The target is an HxlR-family transcriptional regulator from Bacillota.

Target sequence: MCLTLREEIKTKLKNKNFHCEKELTLSIISGKWKVVILWHLGVEGPHRFSDLQRLFENISHKTLSNQLKELIEDGIISRKVYPETPPKVEYSMTDLGYTLLPIIELMFTWGKKRITQLKQEKLI

Its site comprises helical residues F49, S50, Q53, R54, H61, K62 and S65, strand residues R79, V81, V89 and Y91, and loop residues R48, I59, S60 and P87. The 71-residue minibinder meets it through its first two helices.

Starting binder: SLDELEAAVREEYEAKDDANVKKLEAVDNSGLSEKEKRKKKDDIYDQMGALDVREDAQLDIIKELKEIAAQ

A model of the two together, with the target as the first chain:
């Protein structure tokens, strides 16, 4: 089972601390970084840690590592180690993770349309 | 104890992570071209990713041992 869920989310579900399915989804994808990470993995395929680090100008390596760990623990991505020198570690979407990709693409489509509107109104 | 073992593992990997941060700083302060700096930093970041895999594997074993001990 690569389709696990972080213990804090399991505990919230068991204690009925979630109000709706939206809170479950937000708990899994929330934060500055996860949605963008998932978009790139889903659209562009597997990435090394250095590839992901390069996507974000201002993310610390510790923050990136923690984001990836949470996504792995939630069953959304996986990583694979290839025995090379130095070792190659690749992160990829799981089958479950791919079910989130259409949602992520709609979020970004909405954002693109909004940016266009703001430029037309000369607010940016 | 298993809690002490977990703490020792976390401390070991924090020290390895700190060593890699120092390597990143050394690359930034070098006289290398920007292209060569990027190449060297990518290698160090990939080593950090590999260390995460090793740390998680050791912590997962300790977690399993704690679960057995709690039976």
């Amino acid at each position: 089972m690569c389709l696990t869920l972080r213990e804090e989310i399991k505990t919230k579900l068991k204690n009925k601390n979630f109000h709706c399915e939206k809170e479950l989804t937000l708990s899994i994808i929330s934060g500055k970084w996860k949605v963008v990470i998932l978009w790139h993995l889903g659209v562009e395929g597997p990435h090394r840690f250095s590839d992901l680090q390069r996507l974000f100008e201002n993310i610390s390596h510790k923050t990136l590592s923690n984001q990836l760990k949470e996504l792995i623990e939630d069953g959304i991505i996986s990583r694979k180690v290839y025995p090379e020198t130095p070792p190659k570690v690749e992160y990829s979407m799981t089958d479950l993770g791919y079910t989130l990709l259409p949602i992520i693409e709609l979020m970004f489509t909405w954002g693109k349309k909004r940016i266009t509107q703001l430029k037309q109104e000369k607010l940016i | 104890s298993l809690d002490e073992l977990e703490a020792a593992v976390r401390e070991e990997y924090e020290a390895k992570d700190d060593a890699n941060v120092k390597k990143l700083e050394a690359v930034d302060n070098s006289g290398l071209s920007e292209k060569e700096k990027r190449k060297k930093k990518d290698d160090i970041y990939d080593q950090m990713g590999a260390l995460d895999v090793r740390e998680d594997a050791q912590l997962d074993i300790i977690k399993e041992l704690k679960e057995i001990a709690a039976q």

All structures and binding effects described here are computed rather than measured. Each round is compared with the baseline, the best design up to that point.

## Round 1

The D17M/M48F binder is predicted to grip the target more tightly. On helix 2, F48 keeps methionine's contact with target H61 and adds target F49. On helix 1, M17 gives up a hydrogen bond to target H61, while binder E14 and D56 each lose a salt bridge. Aromatic packing may outweigh these losses, although neither replacement is tested alone. Both enter the baseline.

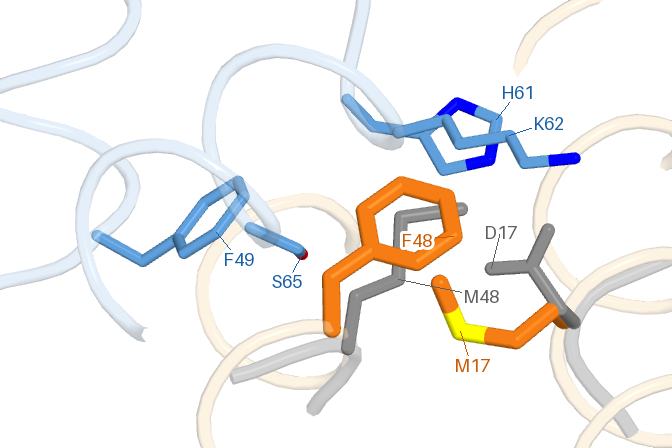
D17M/M48F beside target F49, H61, K62 and S65, with old side chains gray, new ones orange and target residues blue. The close-ups each come from a single predicted structure, whose polar contacts are dashed; the text goes by what most predictions agree on, which may be fewer bonds.

## Round 2

For D42M/G49N, predicted affinity goes down. Binder position 42 trades its salt bridge with target R54 for contact with target K69, and binder N49 hydrogen-bonds to target Y91. The binder also sits differently, perhaps to accommodate a side chain where glycine had none. The baseline stands.

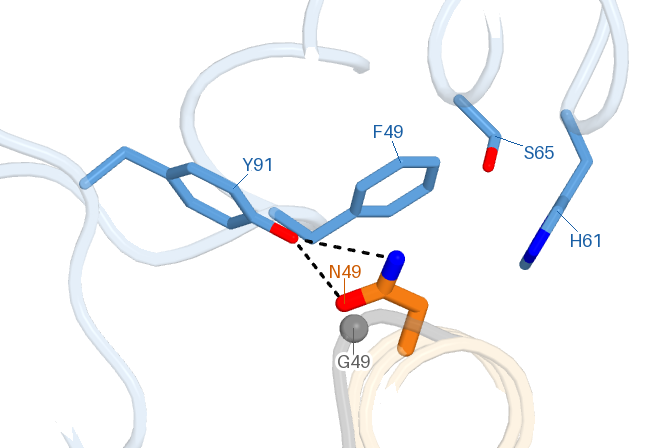
G49N beside target F49, H61, S65 and Y91.

## Round 3

The sequence containing Y45D/D46L is predicted to bind far more loosely and is discarded. No reliable complex emerges. The pair removes a ring lying against target F49, S50 and Q53 and a carboxylate bonded to target R48 and S50; either loss could be responsible.

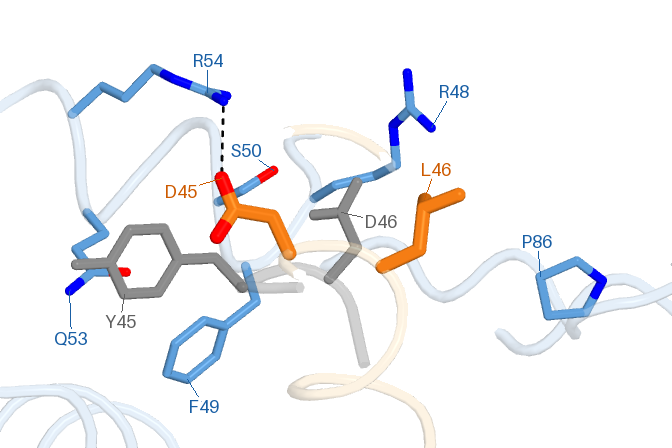
Y45D/D46L beside target R48, F49, S50 and Q53.

## Round 4

F48M/V53I is expected to make the binder much weaker, and is dropped. Its placement becomes uncertain. In the baseline, F48 meets target F49 and H61, and V53 rests on target R79, V81 and V89. Lost aromatic packing and crowding by isoleucine are both plausible causes.

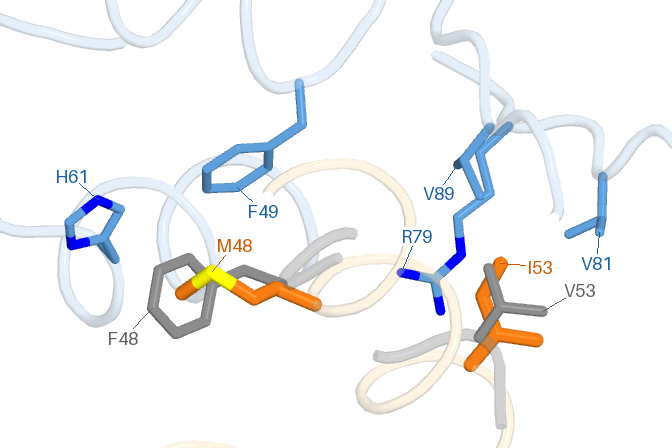
F48M/V53I beside target F49, H61, R79, V81 and V89.

## Round 5

The D46N/F48W form grips far less tightly in the prediction, leaving the baseline unchanged. There is no dependable structure to inspect. Asparagine lacks the charge that pairs with target R48, and tryptophan may be too large beside target F49 and H61.

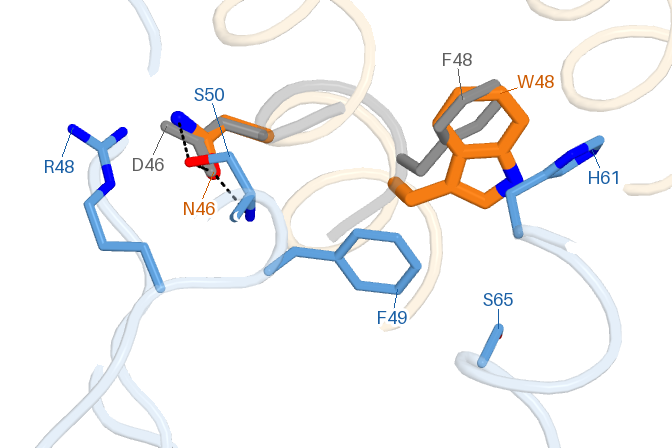
D46N/F48W beside target R48, F49, S50 and H61.

## Round 6

With D56F, computed affinity falls, so aspartate stays. Its helix 2 salt bridge to target R79 gives way to a glancing contact, suggesting that the ring offers little in exchange for a polar interaction.

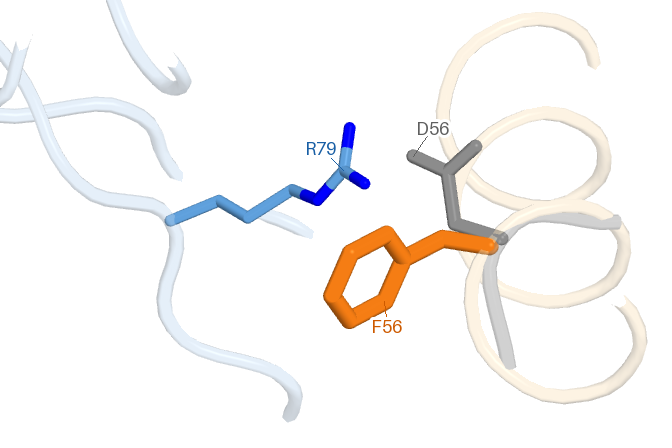
D56F beside target R79.

## Round 7

The sequence carrying D46L/V53A is modelled as binding much more loosely and is set aside. It cannot be placed with confidence. Leucine cannot reproduce aspartate's bonds to target R48 and S50, and alanine offers the target strands less surface, but the effects are not separated.

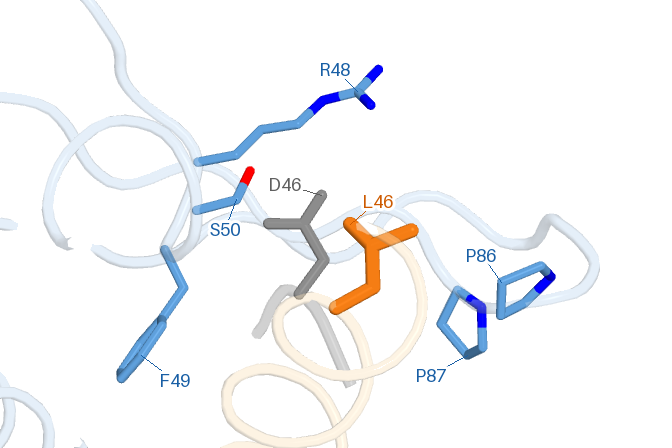
D46L beside target R48, F49 and S50.

## Round 8

Y45W is expected to strengthen binding. The larger helix 2 ring retains target F49, S50 and Q53 and also reaches S60 and H61. Binder M17 now rests against target H61, and binder D46 gains a hydrogen bond to the target F49 backbone. Broader coverage probably seats the helix better. W45 joins the baseline.

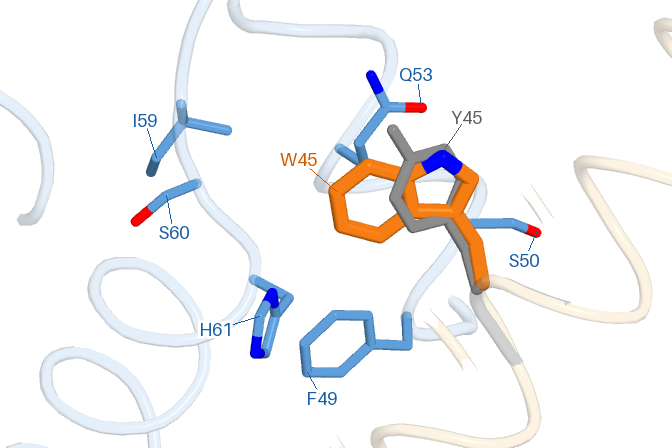
Y45W beside target F49, S50, Q53, S60 and H61.

## Round 9

For D42Y/D46Q, predicted affinity drops sharply, and neither replacement is kept. Binder Y42 hydrogen-bonds to target S50 and D51, and Q46 preserves the bonds to the target backbone. However, the salt bridges to target R54 and R48 both disappear, suggesting that neutral contacts substitute poorly for charge here.

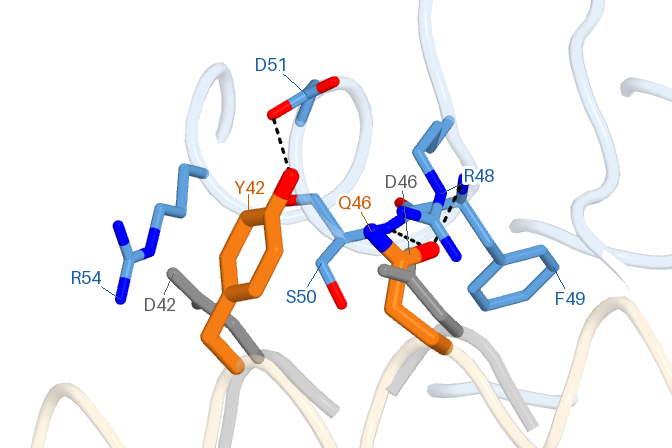
D42Y/D46Q beside target R48, S50, D51 and R54.

## Round 10

The sequence containing D46F is predicted to bind far more loosely, so D46 remains. No trustworthy bound arrangement is found. This lone replacement removes the carboxylate linking target R48, S50 and the F49 backbone, and a bulky nonpolar ring probably fits that polar niche badly.

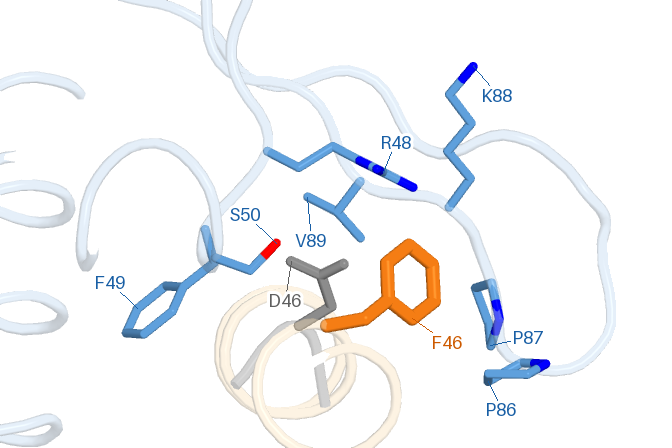
D46F beside target R48, F49, S50 and P87.

## Round 11

The V21S binder is predicted to hold the target about as tightly, and valine is retained. Either helix 1 side chain only grazes target H61. Binder D46 loses its bond to the target F49 backbone, apparently at little cost.

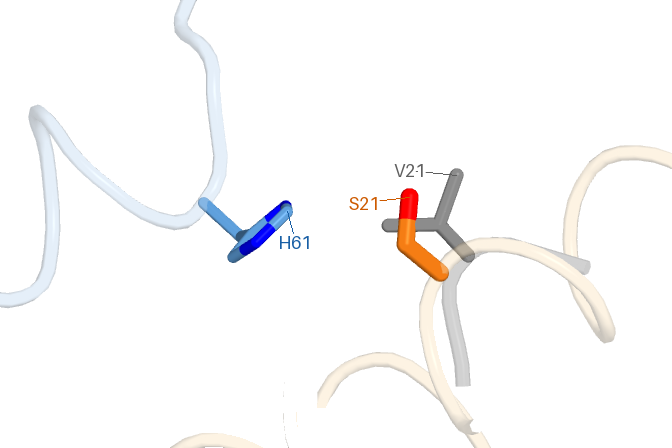
V21S beside target H61.

## Round 12

D56T is expected to leave binding about equally strong, and the baseline holds. A hydrogen bond replaces the salt bridge to target R79. Together with D56F, this suggests that a polar partner suffices here, even without a charge.

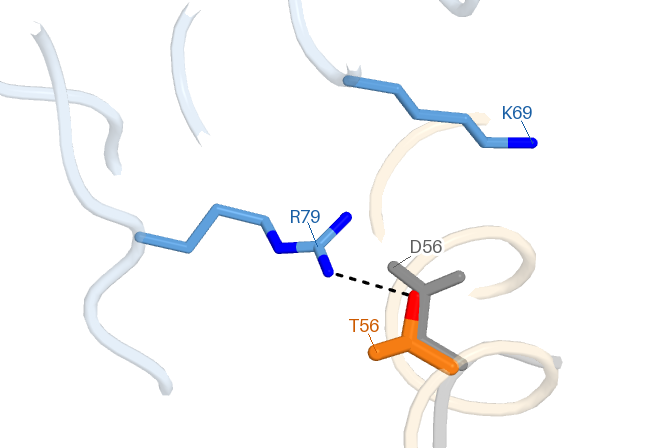
D56T beside target K69 and R79.

## Round 13

The M17N/D18N form has essentially the same modelled grip and is not adopted. N17 lies against target H61 as methionine does, and binder position 18 has no lasting target contact in either form. Binder D46 again loses its bond to the target F49 backbone.

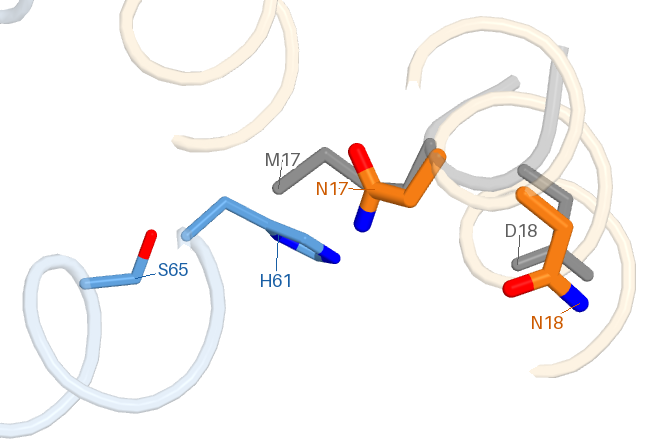
M17N/D18N beside target H61 and S65.

## Round 14

With V53S, computed affinity is roughly flat, and valine stays. Serine keeps contact with target R79 but loses V81 and V89, so that hydrophobic packing on the target strands appears dispensable.

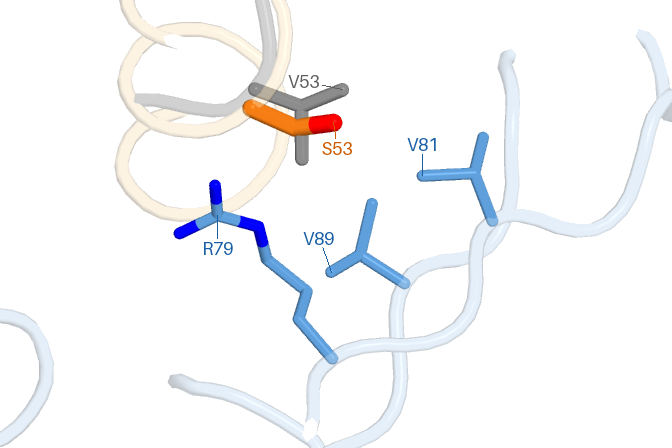
V53S beside target R79, V81 and V89.

## Round 15

The sequence carrying F48K/D56Y is predicted to bind much more loosely and is discarded. The complex is too uncertain to interpret. Lysine puts a charge where a ring met target F49 and H61, while tyrosine forfeits the salt bridge to target R79; both may contribute.

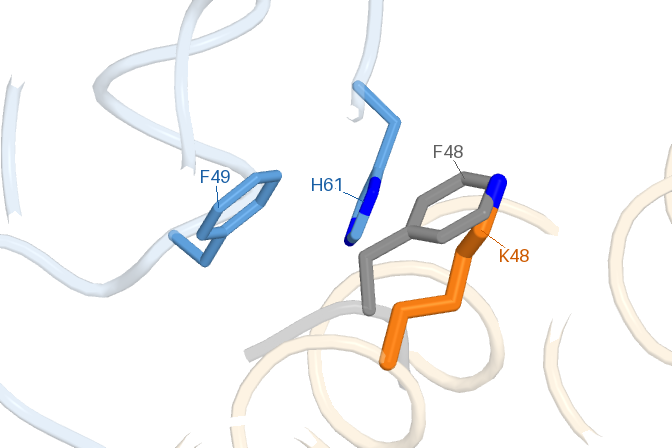
F48K beside target F49 and H61.

## Round 16

K16P is expected to leave binding strength about the same and is not carried forward. Neither residue steadily touches the target, although binder R38 gains contact with target R54. Proline usually destabilizes helices, and the contacts do not explain its tolerance in helix 1.

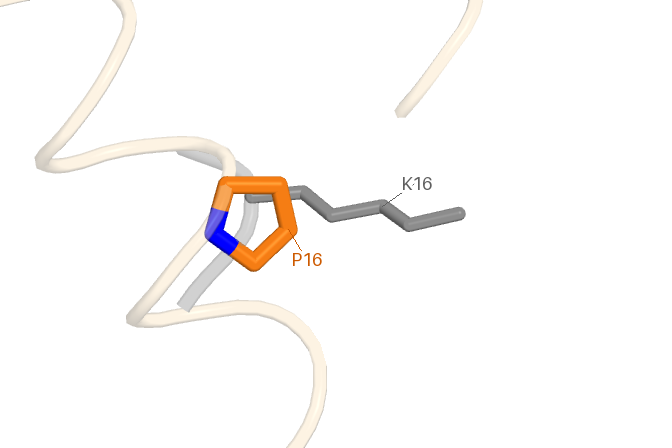
K16P, with no target residue near enough to draw.

## Round 17

The A50V/R54E binder is predicted to grip more tightly. On helix 2, V50 settles against target P87, which alanine only brushes. Binder position 54 makes no steady target contact either way, but its charge reversal may suit this basic site. Their contributions are not separated, and both enter the baseline.

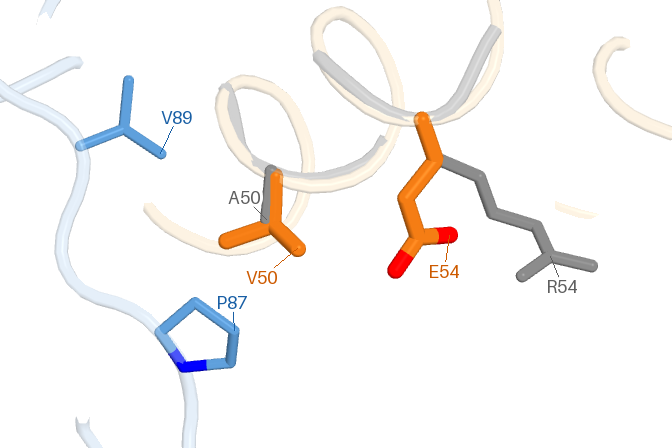
Binder A50V/R54E beside target P87 and V89.

## Round 18

For E14N/F48H, predicted affinity declines, and the baseline stands. The salt bridge from binder E14 to target K62, present again in the baseline, is lost. H48 still meets target F49 and H61, but with a smaller, more polar ring. Either change could explain the decline.

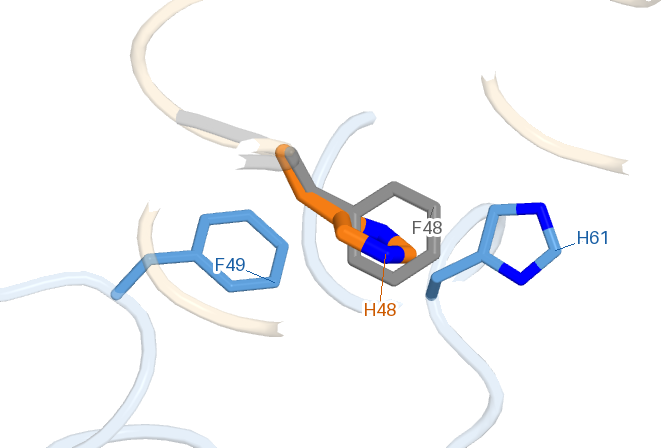
F48H beside target F49 and H61.

## Round 19

The sequence containing D46A is modelled as binding more loosely and is not kept. Alanine loses all of aspartate's polar bonds and scarcely reaches target S50, which also loses contact with binder D42. The penalty is milder than for D46F, possibly because alanine adds no bulk.

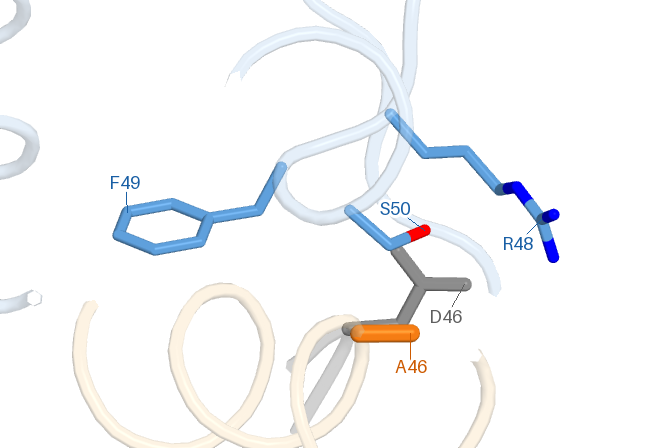
D46A beside target R48, F49 and S50.

## Final design and site preferences

The best design is the round 17 variant, D17M/Y45W/M48F/A50V/R54E. It has a confidently modelled interface and is predicted to bind far better than the start.

Final binder: SLDELEAAVREEYEAKMDANVKKLEAVDNSGLSEKEKRKKKDDIWDQFGVLDVEEDAQLDIIKELKEIAAQ

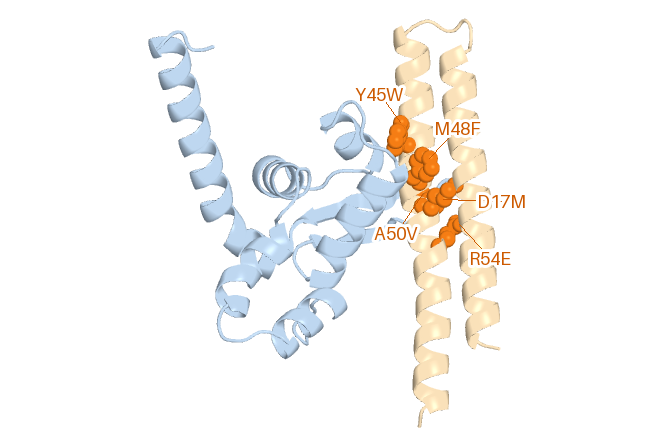
The final complex, with the target pale blue, the binder pale orange and side chains differing from the start as orange spheres.

The predictions favor an interface carried by binder helix 2, with aromatic rings beside acidic anchors. Tryptophan at 45 and phenylalanine at 48 cover target F49 and H61, although the evidence for F48 comes only from paired replacements. Aspartate at 46 engages target R48, S50 and the adjoining backbone, and every variant lacking it fares worse.

Around this core, the predictions favor a polar residue at binder position 56 facing target R79. More tentatively, they favor acids at binder positions 14 and 42, opposite target K62 and R54, and the binder pair V50 and E54. Binder positions 16, 17, 18 and 21 tolerate the replacements tried, and 53 accepts serine. They argue against replacing D46 or placing a ring at 56 and, less directly, against charges at 45 or 48 and enlarging binder G49.